# Mutating a minibinder against the flavin reductase RutF

The target was the NADH-FMN oxidoreductase RutF from Pseudomonadota, a member of the flavin reductase (DIM6/NTAB) family, and the binder was a 76-residue minibinder. All structures and effects on binding described here were computed rather than measured, and may be mistaken.

Target sequence, possibly a single domain of the protein: MAEPDVKTFWRLMGARPVSVPVVAARGSDGPAGLLALSATHVAAAPPSMLVCVGQSTSALQTIKSSGAFAISYLPEGAEETAEIFGGRRGLSGADRFAEGEWITMTTGAPVFAKAVLALDCRVSAIFIHEGTELIIGRIEDHATSERTPLATLGGRYRGITL

Starting design: MIRLTDIESAAEYAEDRRLPGGLPADLLAAVDPRLRDALISFLRIVRVNETGDGLRFTPEQFERRRERVEALLAAR

Predicted starting complex, target first:
Amino acid sequence: MAEPDVKTFWRLMGARPVSVPVVAARGSDGPAGLLALSATHVAAAPPSMLVCVGQSTSALQTIKSSGAFAISYLPEGAEETAEIFGGRRGLSGADRFAEGEWITMTTGAPVFAKAVLALDCRVSAIFIHEGTELIIGRIEDHATSERTPLATLGGRYRGITL
Amino acid sequence: MIRLTDIESAAEYAEDRRLPGGLPADLLAAVDPRLRDALISFLRIVRVNETGDGLRFTPEQFERRRERVEALLAAR
Repeated sequence: MAEPDVKTFWRLMGARPVSVPVVAARGSDGPAGLLALSATHVAAAPPSMLVCVGQSTSALQTIKSSGAFAISYLPEGAEETAEIFGGRRGLSGADRFAEGEWITMTTGAPVFAKAVLALDCRVSAIFIHEGTELIIGRIEDHATSERTPLATLGGRYRGITL
Repeated sequence: MIRLTDIESAAEYAEDRRLPGGLPADLLAAVDPRLRDALISFLRIVRVNETGDGLRFTPEQFERRRERVEALLAAR
């Protein structure tokens, strides 16, 4: 058939290189986050990002209740962080946030200190599509580093140098 | 009152929360959690800038956090 099943869908998504962002938020019960490979820009004016979070994702309530999130694009060498937030290490909630590796900017959302790019966002709109929450955030603060970006392709991590 | 006027003073707080003449982080947290969180946040970006191997912050970003901590100290 023309429509891919779930397994085929993810194989197809792995056919092109993508950055490896962690989306994180902090609420009254502590920090939470996820690996959000589909995070992307929406507009430059106002500067806005999209993150897509499934309704069963544990971090969703923390993002919504705090009204803020940060996007940390991981560098080469942070593959273990990617595995943690990707759910491959059996860690949840605050246990995903290694002491000394996370900071805050303006909103209080956790930011990975060694990120290539960090975008500190305030939630401005939420839409729902078929059990997924499409969360628009306006960028309130940002920072970059000179570290080598990490990408994933074909289920494997690669540092990207030009 | 403790003055956070430069990076070296902020780094000293990050590394030794029990300095003689200063309040330990545990005591600060017991008095005002907002001050504790603001101080830790400020000192962590100072440390990140100093190590040079992570995110880089502008002087304006650094100053905003220093001013936040000073405002909370003054309000006590």

The binder met the target with helix 3, helix 4 and the loop between them. On helix 3, S41 hydrogen-bonded to target T104, while R44 and V48 rested against target I103.

In the binder's loop, D53 formed a salt bridge with target K114 and a backbone hydrogen bond to target R147. The backbones of L55 and R56 paired with those of target A113 and T144, respectively. The L55 side chain sat among target A113, A115, A118, A143 and T144, and F57 lay against target I103, M105 and A143.

From helix 4, Q61, R64 and R65 all reached D141 on a target strand. Q61 also bonded to the backbone of target H142, and R65 to that of target M105. Each mutant was built on the best design so far and compared with it.

## 1. R56K and R65I

With R56K in the loop and R65I on helix 4, predicted binding was reduced. R56 had made a backbone bond to target T144, and R65 had lain along target M105, bonded to its backbone and paired with target D141. The mutant could not be placed reliably, so its contacts were unknown. Isoleucine cannot make arginine's polar interactions, a possible cost, but the two mutations were not separated. Neither was kept.

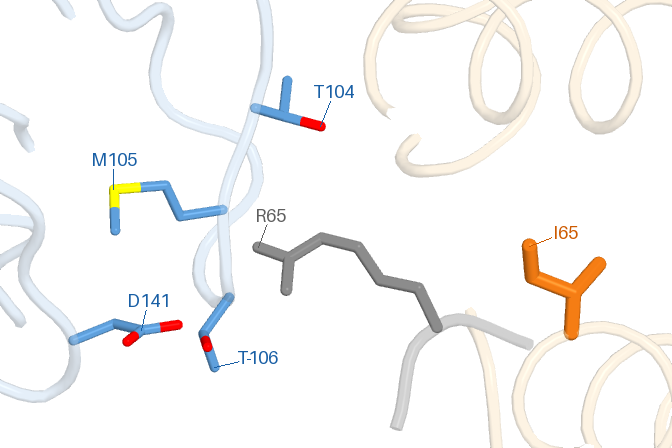
R65I near target T104, M105, T106 and D141, with the mutant overlaid on the earlier pose, the old side chain gray, the new one orange and target residues blue. Only one of the repeated predictions is pictured each time, with dashes for its possible hydrogen bonds; the text goes by what most predictions agree on, which may be fewer bonds.

## 2. L39A

L39A on helix 3 left predicted binding essentially unchanged. Neither leucine nor the smaller alanine made a lasting contact with the target, consistent with the neutral result. The starting design stayed in place.

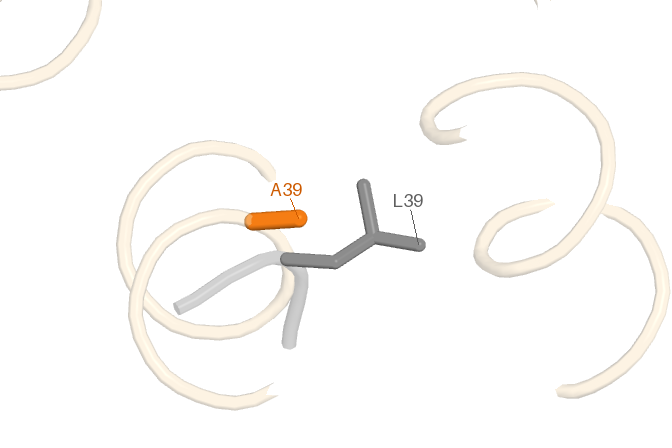
L39A, with no target residue near enough to draw.

## 3. Q61H and R65M

The helix 4 pair Q61H and R65M gave about the same predicted affinity. H61 reproduced glutamine's hydrogen bonds to target D141 and the H142 backbone. M65 still lay against target M105 but lost arginine's hydrogen bond and salt bridge, while binder S41 gained a bond to the target T104 backbone. The polar contacts of R65 therefore seemed dispensable in this combination. The mutant was not adopted.

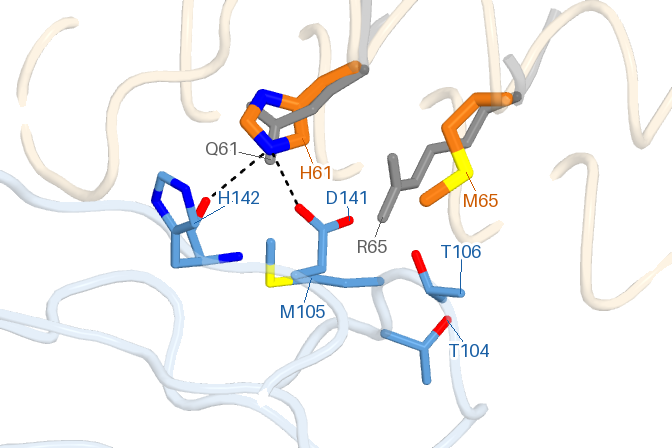
Q61H and R65M beside target T104, M105, T106, D141 and H142.

## 4. G54H, R56F and F57I

Computed binding went down with the loop mutations G54H, R56F and F57I. G54 had only grazed the target, R56 had paired with the target T144 backbone, and F57 had covered target I103, M105 and A143. No dependable pose emerged for the mutant. Crowding at position 54 or loss of the ring at 57 could have contributed, but no single cause could be assigned. All three were dropped.

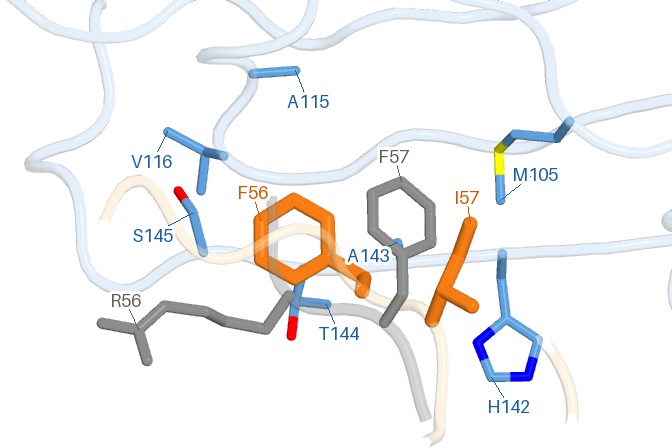
R56F and F57I overlaid on the earlier pose, near target M105, A115, V116 and H142 through S145.

## 5. G54A

G54A alone lowered predicted affinity and was discarded. The glycine had skimmed target A113, K114, T144, S145 and R147, whereas the mutant's placement was uncertain. Since the difference was just a methyl group, the loop may have needed either the clearance or the unusual backbone angles that glycine allows.

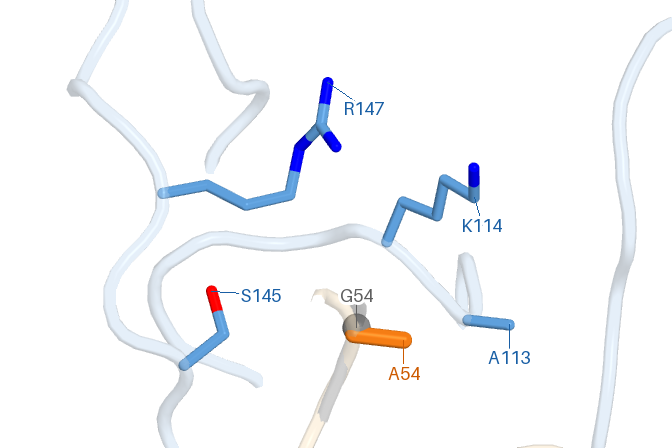
G54A with target A113, K114, S145 and R147.

## 6. I7L, R34E and T51A

The modelled interface improved when I7L on helix 1 was combined with R34E and T51A on helix 3. None of these positions touched the target consistently before or after, so the contacts did not explain the gain. An effect on the binder's own fold was conceivable, as leucine and alanine favor helices more than isoleucine and threonine do. This mutant became the best design so far.

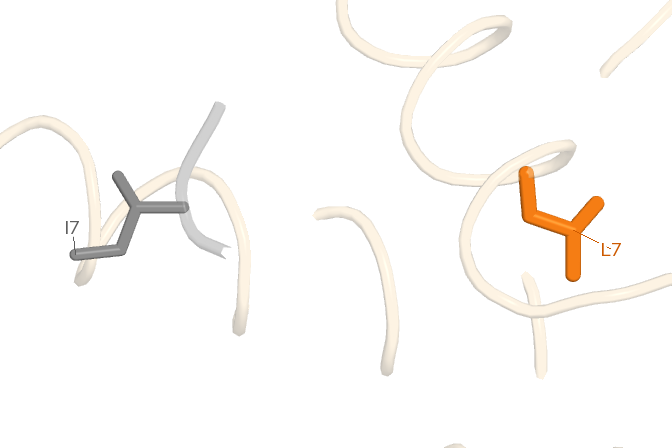
I7L, with the earlier binder superimposed on the mutant's pose and no target residue within drawing range.

## 7. R56T and Q61R

R56T in the loop and Q61R on helix 4 made predicted affinity much lower. R56 had bonded to the target T144 backbone, and Q61 to target D141 and the H142 backbone; the mutant had no trustworthy pose. Arginine might have been too long for a site that had accepted glutamine and histidine, or branched threonine might have altered the loop. The pair was set aside.

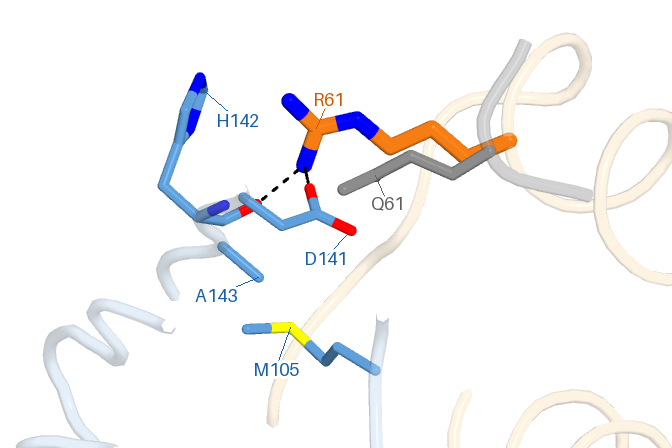
Q61R next to target M105, D141, H142 and A143.

## 8. D53L and R65H

With D53L in the loop and R65H on helix 4, the modelled interface deteriorated. D53 had engaged target K114 and R147, and R65 had leaned on target M105 and bonded to its backbone. The new contacts could not be established. Leucine cannot pair with a lysine's charge, which offered one explanation, though H65 could also have played a part. Neither mutation was retained.

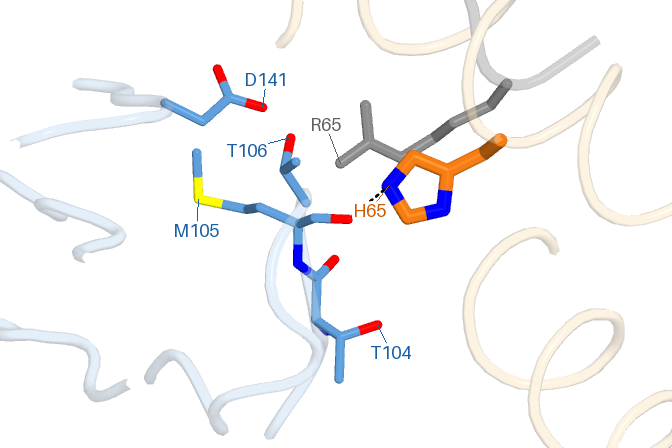
R65H alongside target T104, M105, T106 and D141.

## 9. D53I and L55I

Computed binding went down sharply for the loop mutations D53I and L55I, and both were dropped. The mutant, which could not be positioned with confidence, lacked the acid that had paired with target K114. It also changed the residue nestled among target A113, A115, A118, A143 and T144. Isoleucine is as hydrophobic as leucine but branches closer to the backbone, a shape that may have fitted this alanine-rich patch poorly. The two effects could not be disentangled.

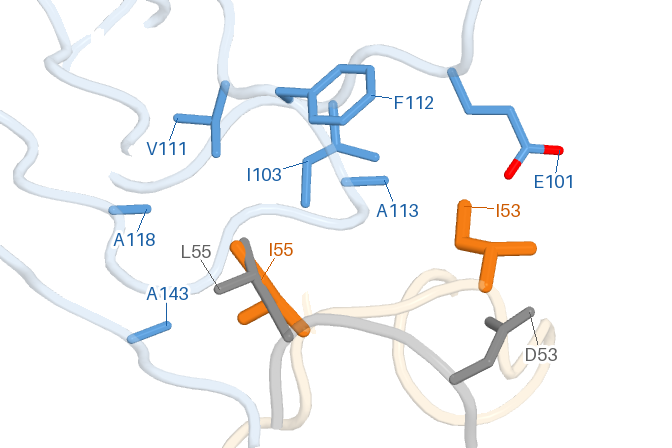
L55I and D53I, with target residues including I103, V111, F112, A113, A118 and A143.

## 10. D53F and F57Y

Another loop pair, D53F and F57Y, reduced predicted binding. The charged partner of target K114 was again removed, and a hydroxyl was added to the ring that had faced target I103, M105 and A143. Burying a polar group among those nonpolar side chains could be costly, but without a reliable pose this remained conjecture. The best design so far did not change.

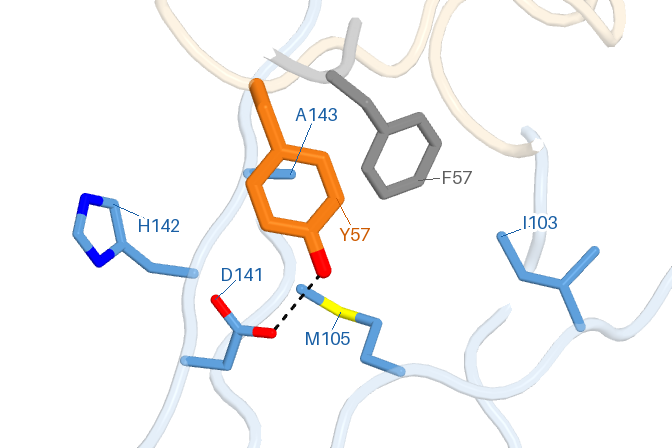
F57Y near target I103, M105, D141, H142 and A143.

## 11. E15R and E50R

Predicted affinity was higher with E15R on helix 1 and E50R on helix 3, and both were carried forward. Neither position held a persistent target contact as glutamate or arginine, and binder V48 lost its contact with target I103. The binder's more positive charge might have mattered, but the contacts themselves offered no explanation.

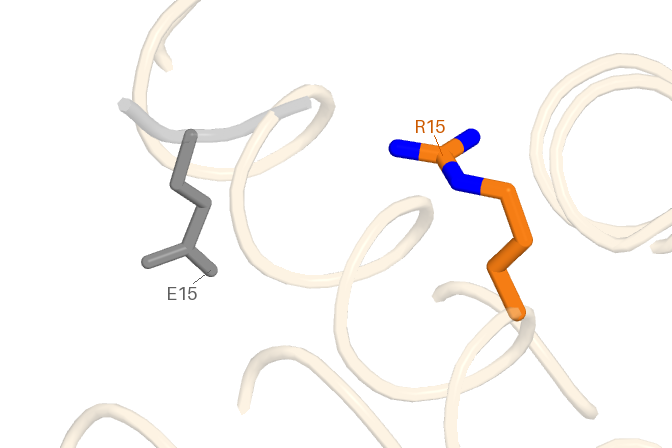
E15R, with the earlier binder overlaid on the mutant's pose and no target residue close enough to show.

## 12. L39A and F62L

Pairing L39A on helix 3 with F62L on helix 4 improved predicted binding. Both positions lacked stable target contacts before and after. Elsewhere, binder R56 came to rest against target E146, and binder R44 lost a hydrogen bond to the target W102 backbone. L39A had been neutral in the starting design, but the background had since changed, so the gain could not be credited to F62L alone. Both mutations joined the best design so far.

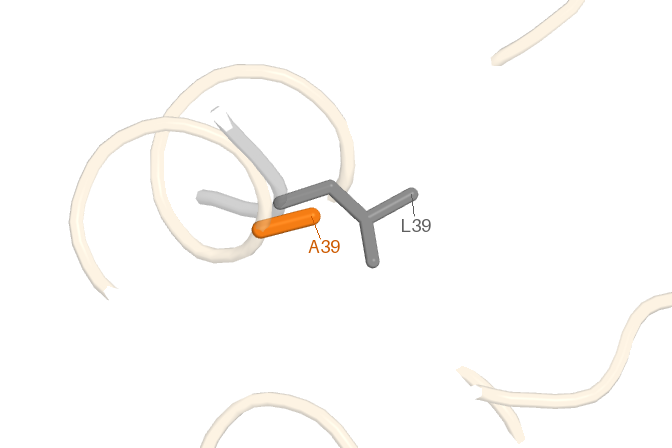
The L39A site, with no target residue in drawing range.

## 13. D53G and G54A

The modelled interface deteriorated greatly with D53G and G54A in the loop. G53 kept the backbone bond to target R147 but lost the salt bridge to target K114. A54 brushed the same target residues as glycine had, except R147. Binder V48 regained target I103, but S41 lost its bond to the target T104 backbone, and R44 and R56 no longer leaned on target I103 and E146, respectively. G54A had already been unfavorable alone, and removing the charge pair plausibly added to the cost. The mutant was discarded.

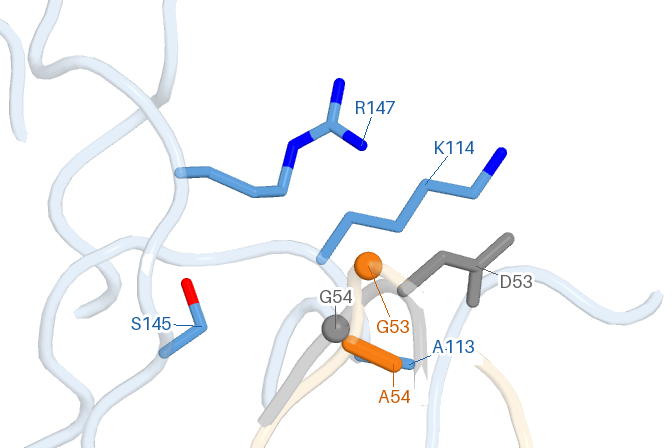
G54A and D53G beside target A113, K114, S145 and R147.

## 14. F42Y

With F42Y on helix 3, computed binding went up, making this the best design so far. Neither ring engaged the target steadily, and binder R56 lost both its packing and its salt bridge with target E146. The gain belonged to this one mutation, but the contacts did not reveal why the added hydroxyl helped.

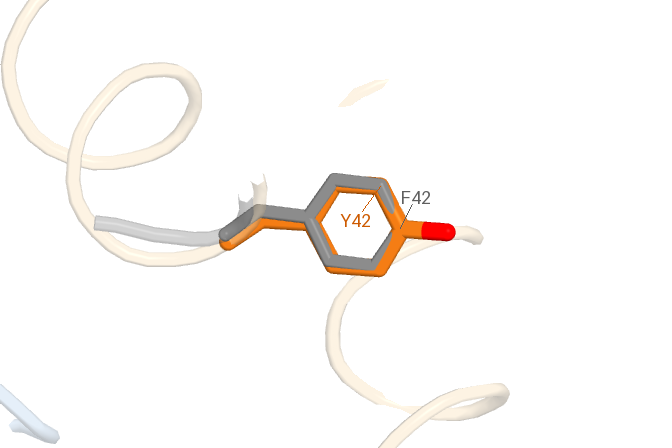
F42Y, with no target residue close enough to appear.

## 15. R47N and L55V

R47N on helix 3 and L55V in the loop strongly reduced predicted binding. Position 47 had no lasting target contact in either form. V55 preserved the backbone bond to target A113 and most of leucine's neighbors, but no longer reached target A118. Binder S41 also lost a bond to the target M105 backbone. The shorter valine probably left the patch underfilled, although an indirect effect of R47N could not be excluded. Neither was kept.

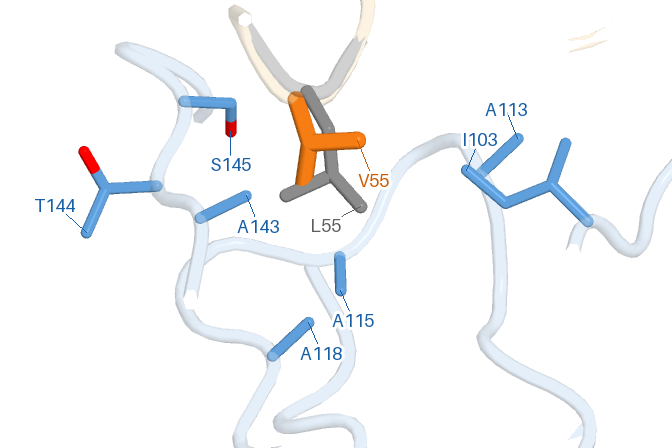
L55V among target I103, A113, A115, A118, A143, T144 and S145.

## 16. R65Y

Computed binding stayed about level with R65Y on helix 4. Tyrosine lay against target M105 as arginine had, and replaced the salt bridge to target D141 with a hydrogen bond. Binder R44, I45 and R56 gained contacts with target W102, I103 and E146, respectively, while binder S41 and V48 lost theirs with target M105 and A113. As with methionine earlier, covering target M105 seemed to matter more than carrying a charge. R65 was retained.

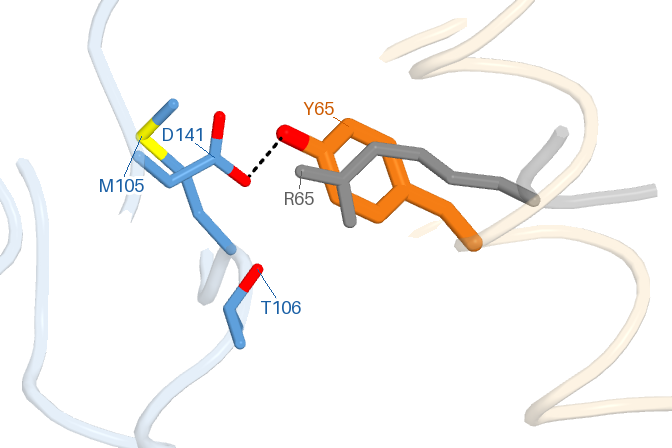
R65Y with target M105, T106 and D141.

## 17. R47K, L55V and Q61M

Predicted affinity was far lower for the combination of R47K on helix 3, L55V in the loop and Q61M on helix 4. R47 had made no regular target contact, L55 had filled the alanine-rich patch, and Q61 had bonded to the target H142 backbone. The mutant's pose was unresolved. Valine may again have been too short, and methionine lacks glutamine's hydrogen-bonding amide, but their shares were unknown. All three mutations were dropped.

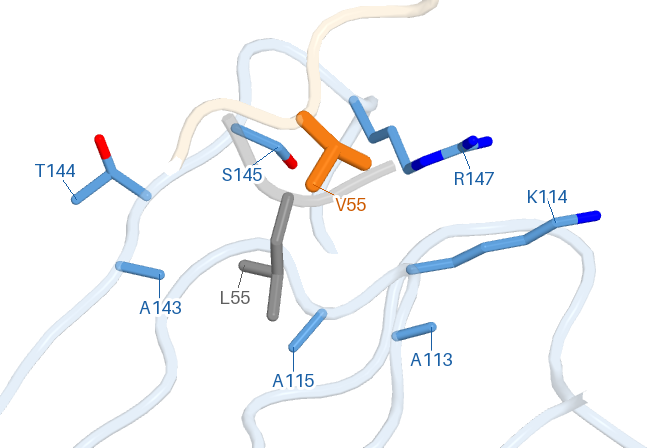
L55V near target A113, K114, A115, A143, T144, S145 and R147.

## The final design

The best design overall was mutant 14: MIRLTDLESAAEYARDRRLPGGLPADLLAAVDPELRDAAISYLRIVRVNRAGDGLRFTPEQLERRRERVEALLAAR

It carried I7L, E15R, R34E, L39A, F42Y, E50R, T51A and F62L. Its predicted binding was far better than that of the starting design, and its interface was modelled with confidence.

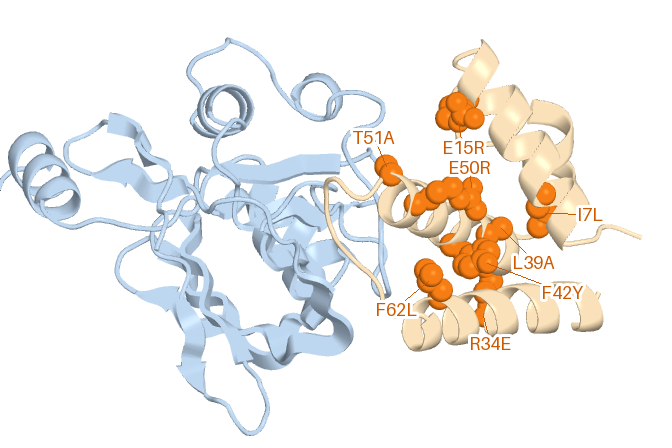
The whole final complex, with the target pale blue, the binder pale orange and side chains that differ from the start as orange spheres.

## What this target wants from a binder

The predictions favored keeping the binder's loop intact. That meant an aspartate at 53 for target K114, glycine at 54, a leucine at 55 reaching target A118, and phenylalanine at 57 against target I103 and A143. Positions 55 and 56 supplied backbone bonds to target A113 and T144. Of these preferences, only the glycine was tested alone.

On helix 3, the favored design had a small hydrogen-bonding S41 at target T104 and M105, with R44 and V48 against target I103 and A113, though none of these was varied. On helix 4, position 61 accepted glutamine or histidine, both able to bond to the target H142 backbone. Position 65 accepted arginine, methionine or tyrosine, all long enough to lie along target M105.

The predictions disfavored mutants that removed the acid at 53, enlarged 54, put isoleucine or valine at 55, or replaced R56 or F57. Combinations with arginine or methionine at 61, or isoleucine or histidine at 65, also fared poorly. Every predicted gain came from positions without steady target contact, which favored preserving the contacting residues and exploring the helices around them.